Side-chain replacements in a minibinder against 7,8-dihydroneopterin aldolase

The starting design was a helical minibinder of 72 residues, modelled with a long loop and its third helix resting against 7,8-dihydroneopterin aldolase from Candidatus Peregrinibacteria. All structures and changes in binding described here came from prediction, not measurement.

Target sequence: MSDIICIQGLEVQTRIGVPDEERKATQRVLVTVQMHTDTKQAGESDAIADSIDYDLVAAMIAEEATKERKTLERFAEDIASRILAEFAPTSVSVSIQKFIVPNTQAVSVSIVRP

Starting binder sequence: GPSTEEVYEEILRLLEAGDLDRAREISERYRAMGYQEPKFPEGKYPPEELRRILINNARKRLANLRAQRAAQ

The binder spanned two main patches of the target. At the first, binder Y45, R52 and I53 lay against target I48 and A49, and binder N56 hydrogen-bonded to the backbone of A49. Target D53 formed a salt bridge with binder K44 and a hydrogen bond with binder Y45, while target L56 touched binder P41 and K44.

At the second patch, binder Y8, N57 and N64 made hydrogen bonds to the target backbone between A85 and P89. Binder Q36 hydrogen-bonded to target S81, and binder R61 lay across target L84 and A85. Beyond these patches, binder K39 paired with target E63, and binder Q68 touched target P114.

The first round combined K39M in the binder's loop with N64D in its third helix, and the pair was predicted to weaken binding. Methionine gave up the salt bridge to target E63 and settled against target E86. Aspartate, which lacks the hydrogen-bond donor of asparagine, lost the bonds to the backbone of target A88 and P89. Either loss could have outweighed a new contact between binder K60 and target A88. The starting design was retained.

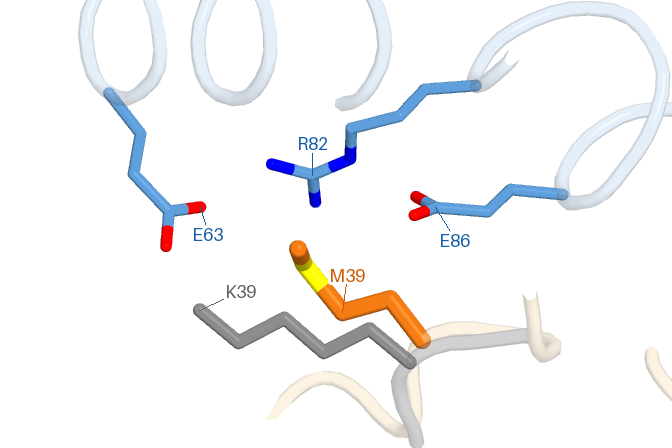
K39M with target E63, R82 and E86, showing the old side chain in gray, the new one in orange and target residues in blue. Throughout, dashed lines are the polar contacts of just the one model drawn; a bond that most other predictions lack is treated as absent in the text.

Round two made the replacement I53M in the third helix, and predicted affinity stayed about the same. Isoleucine had rested on target A49, and the longer methionine reached target I48 as well. The added nonpolar contact brought no evident benefit, and I53 stayed.

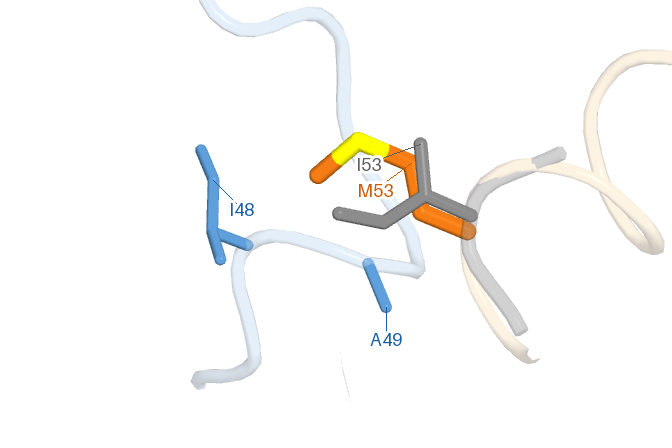
I53M beside target I48 and A49.

In round three, the loop replacement E37I came out level in the prediction and was not kept. Glutamate had only grazed target E86, and isoleucine found no lasting partner. Binder P38 gained a contact with E86, while binder K39 lost its salt bridge to target E63. These shifts may have cancelled, or both may have mattered little.

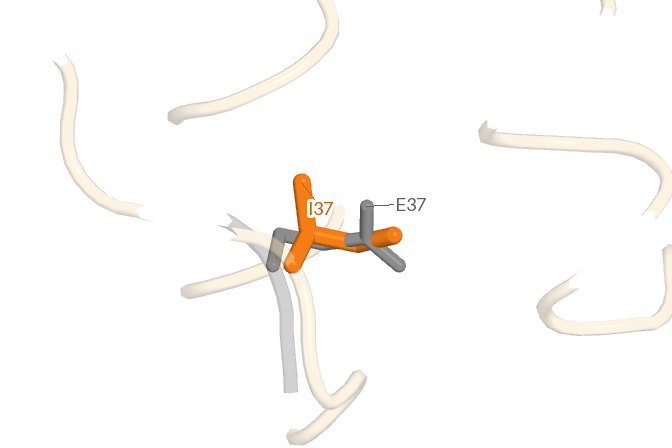
E37I, with no target residue near enough to be drawn.

Round four paired E37L in the loop with R61Y in the third helix, giving a better predicted binder. Leucine, like glutamate, only brushed target E86. Tyrosine lay against target A85, where arginine had touched both L84 and A85, and binder I53 gained a contact with target I48. A flat ring may have suited the small, nonpolar alanine better than a flexible charged chain, although neither replacement was tested alone. Both were carried forward in the best design so far.

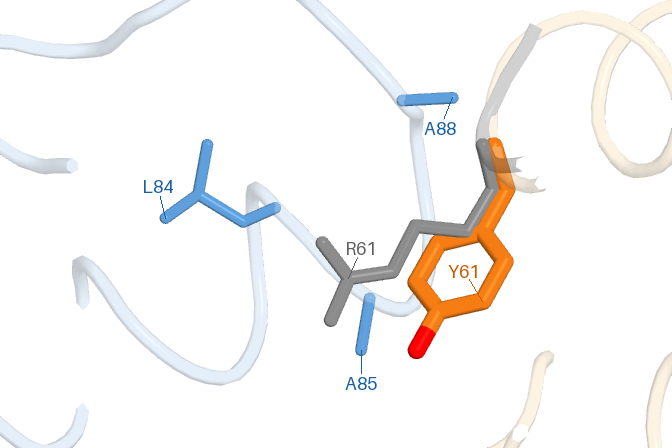
R61Y beside target L84, A85 and A88.

Round five introduced R52K in the third helix, with no appreciable change in predicted binding. By this stage the arginine made only glancing contact with target A49, and lysine did the same while preserving the positive charge. R52 was retained.

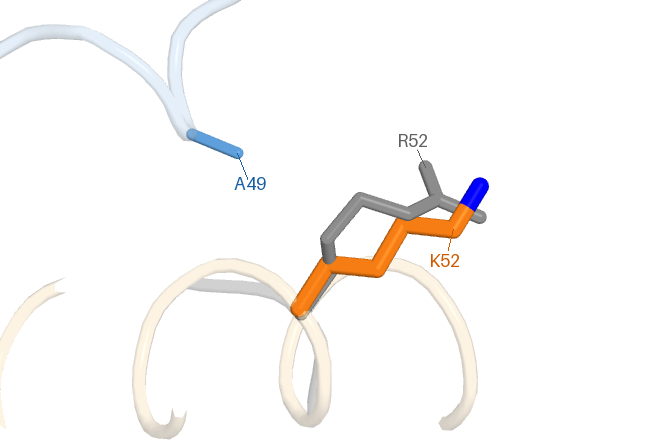
R52K near target A49.

Round six tried L37I in the loop, which was predicted to bind about as well as the best design so far. Both isomers merely skimmed target E86. Binder P38 came to rest against that glutamate and binder N57 hydrogen-bonded to its backbone, but without a clear advantage, so L37 remained.

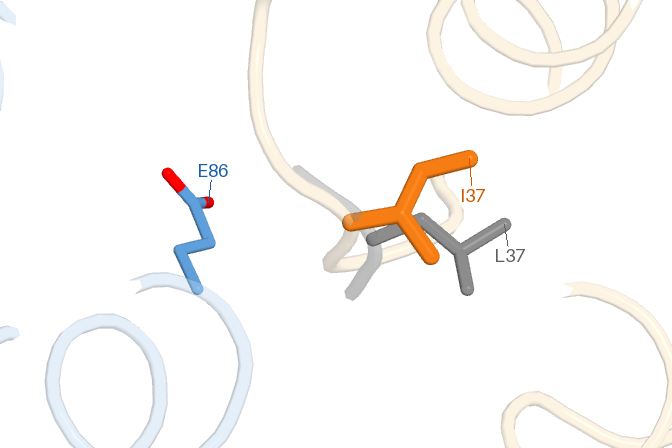
L37I near target E86.

In round seven, K44N in the loop and N56D in the third helix were made together, and predicted affinity decreased. Lysine had formed salt bridges with target D53 and D55, whereas the short, neutral asparagine scarcely reached target L56. Aspartate at binder position 56 lost the hydrogen bond to the backbone of target A49. Among other rearrangements, binder Q36 left target S81, and binder Y45 shifted from target I48 to L56. Both replacements made the binder more negative beside an acidic patch, a plausible cause of the decline, and both were dropped.

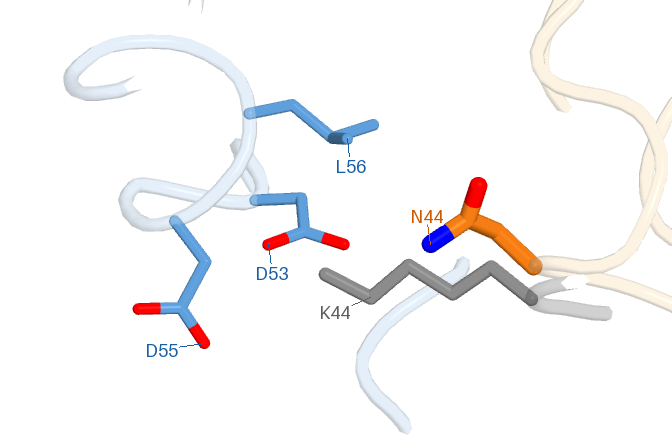
K44N with target D53, D55 and L56.

Round eight combined E49R and Y61I, both in the third helix, and came out far behind in the prediction. Binder E49 had been at the fringe of target I48, and binder Y61 had covered target A85. The variant could not be placed reliably on the target, so there were no trustworthy new contacts to explain the result. It was discarded.

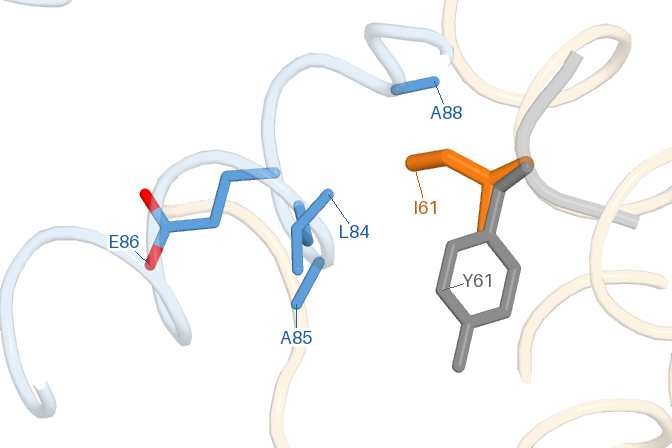
Y61I with target L84, A85, E86 and A88.

Round nine made Y8R in the first helix, which was predicted to strengthen binding. Arginine preserved the hydrogen bond that tyrosine had made to the backbone of target A85. Around it, binder Q36 gained a contact with A85, binder P38 met target E86, and binder N57 bonded to the E86 backbone. This closer fit may explain the gain, perhaps helped by a positive charge near the glutamate, though no salt bridge appeared there. R8 became part of the best design so far.

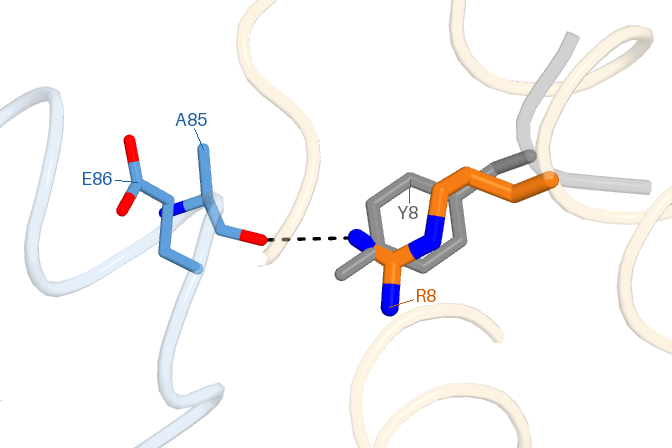
Y8R beside target A85 and E86.

Round ten joined K44M in the loop to Y61F in the third helix and produced a much poorer predicted binder. Methionine lay against target L56 but could not replace the salt bridges to target D53 and D55. Phenylalanine still covered target A85. The lost charge therefore seemed the likelier cause, although a role for the tyrosine hydroxyl could not be excluded. Neither replacement was kept.

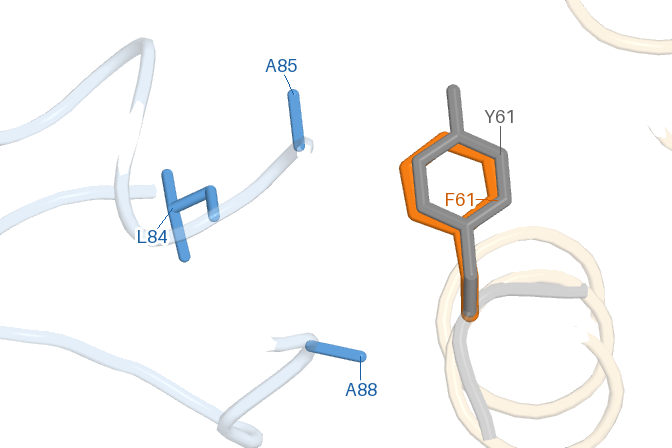
Y61F beside target L84, A85 and A88.

In round eleven, the loop replacement L37Y was predicted to diminish binding and was set aside. The faint contact with target E86 disappeared, but so did a presumably unfavorable approach between binder R31 and target R82. The contacts did not readily explain why a ring fared worse here than the smaller side chains had.

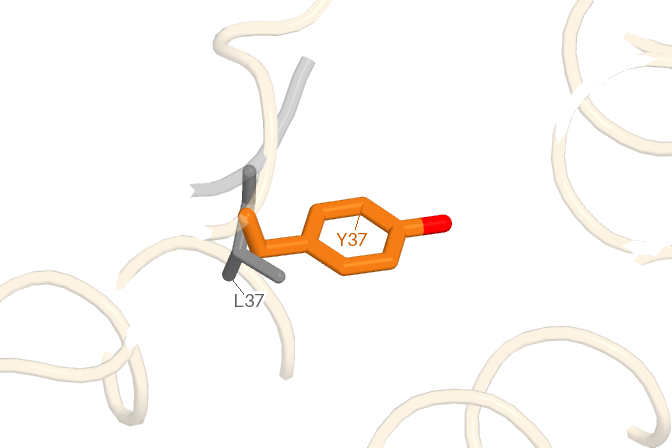
L37Y, with no target residue close enough to appear.

Round twelve made Y45T in the loop, and predicted affinity decreased sharply. Tyrosine had both leaned on target I48 and hydrogen-bonded to target D53, while threonine, apparently too short, did neither. Binder K44 also lost its salt bridge to D53, and binder I53 parted from I48. A new contact between binder Y61 and target L84, and the separation of binder R31 from target R82, did not compensate. Y45 seemed to support its neighbors as well as its own contacts, and it was retained.

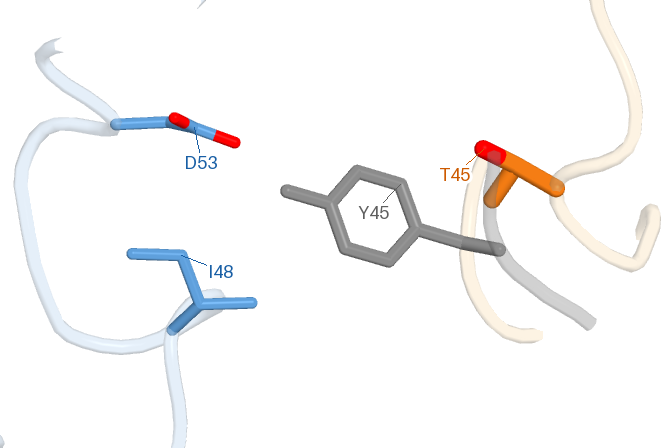
Y45T with target I48 and D53.

Round thirteen introduced L50V in the third helix and came out ahead in the prediction. Neither leucine nor valine made a persistent contact with the target, so the interface offered no direct explanation. The smaller side chain may have altered packing within the binder itself. V50 was carried forward in the best design so far.

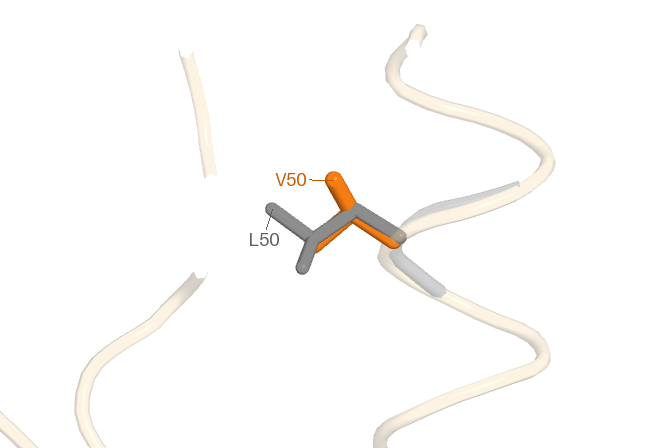
L50V, with no target residue within drawing range.

In round fourteen, K44W in the loop was predicted to weaken binding greatly. Tryptophan forfeited the salt bridges to target D53 and D55 and found no stable contact in exchange, while binder Y45 and I53 both lost touch with target I48. Because this replacement stood alone, it supported what the paired changes to asparagine and methionine had suggested, that these aspartates favored a positive partner. K44 stayed.

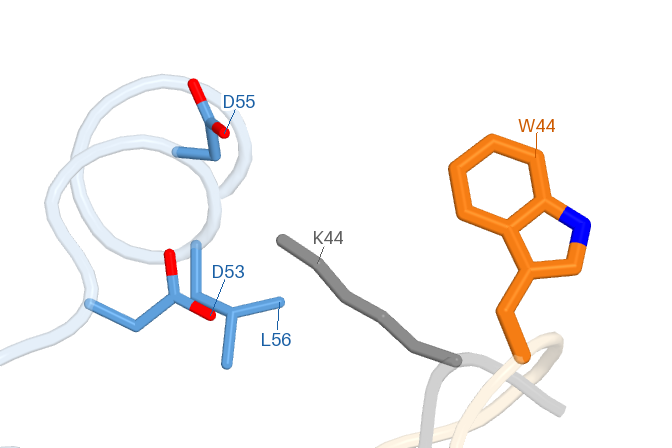
K44W with target D53, D55 and L56.

Round fifteen tried Y61W in the third helix and left predicted affinity essentially unchanged. The larger ring kept the contact with target A85 and extended to target A88, while binder K39 came near the similarly charged target R82. The site apparently had room for another aromatic residue, but Y61 was retained.

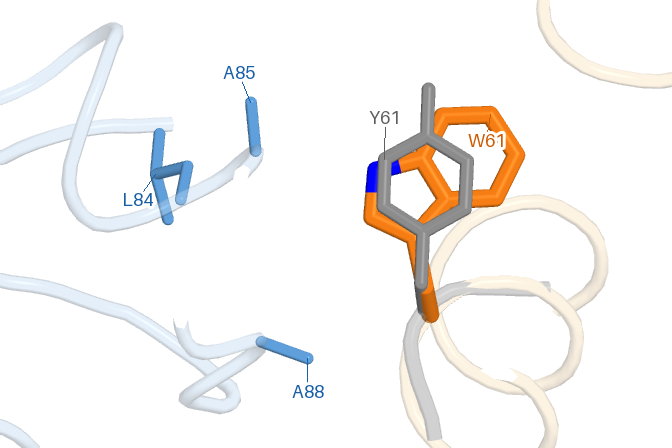
Y61W beside target L84, A85 and A88.

Round sixteen combined Q36D in the loop with N56D in the third helix, and the result was a far poorer predicted binder. Glutamine had hydrogen-bonded to target S81 and rested on target A85, but the shorter aspartate hardly reached either. Binder N56 had bonded to target D50 and the backbone of target A49, and its replacement instead set a negative charge beside D50. Binder E49 and I53 also left target I48, although binder R52 gained a salt bridge to D50 and binder K44 touched target L56. Lost hydrogen bonds and charge repulsion probably both contributed, and the pair was rejected.

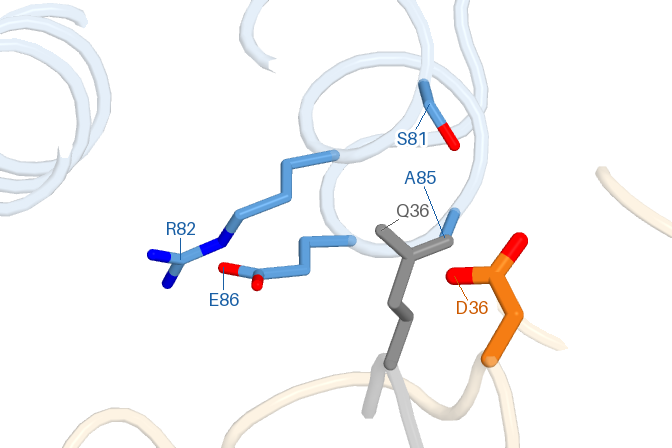
Q36D with target S81, R82, A85 and E86.

Round seventeen made Y61L in the third helix, which came out behind in the prediction and was not adopted. Leucine kept the contact with target A85 and added target A88, just as tryptophan had, so its partners alone did not explain the difference. A broad aromatic face may have covered this surface better than a branched chain.

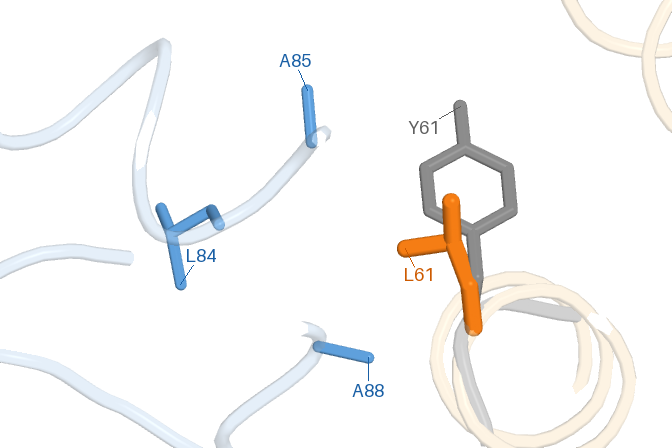
Y61L beside target L84, A85 and A88.

The best design overall carried Y8R, E37L, L50V and R61Y. It was a far better predicted binder than the starting design, and its interface was modelled with confidence.

Final binder sequence: GPSTEEVREEILRLLEAGDLDRAREISERYRAMGYQLPKFPEGKYPPEEVRRILINNARKYLANLRAQRAAQ

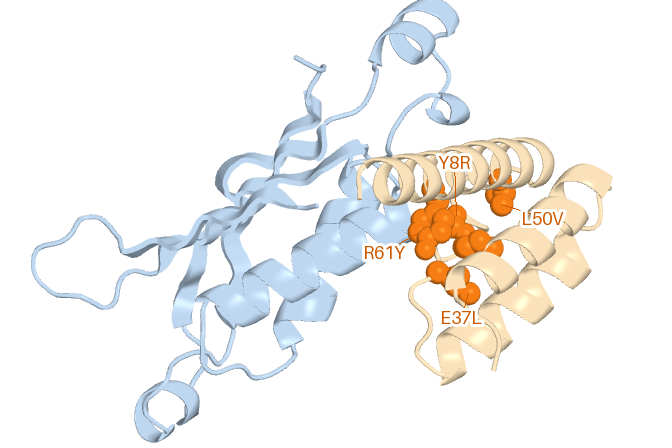
The final complex, with the target in pale blue, the binder in pale orange and the side chains that differ from the start as orange spheres.

At the target patch from I48 to D55, the predictions favored a binder that supplied positive charge and hydrogen-bond donors alongside nonpolar contact. The clearest cases were lysine at binder position 44, facing target D53 and D55, and tyrosine at 45, spanning target I48 and D53. Binder position 53 accepted either isoleucine or methionine. Asparagine at 56 also appeared useful, though it was only replaced in combination with other changes.

Around target A85, the predictions favored arginine at binder position 8 and tyrosine or tryptophan at 61. The amides of binder Q36, N57 and N64 supplied hydrogen bonds to target S81 and the nearby backbone, although their separate contributions were not established. Away from the main contacts, valine was preferred to leucine at binder position 50, and leucine or isoleucine served equally at 37. The changes to avoid in the binder, on this computed evidence, were removing the charge at 44, shortening Y45, placing tyrosine at 37 or leucine at 61, and probably exchanging hydrogen-bonding amides for aspartate against this largely acidic surface.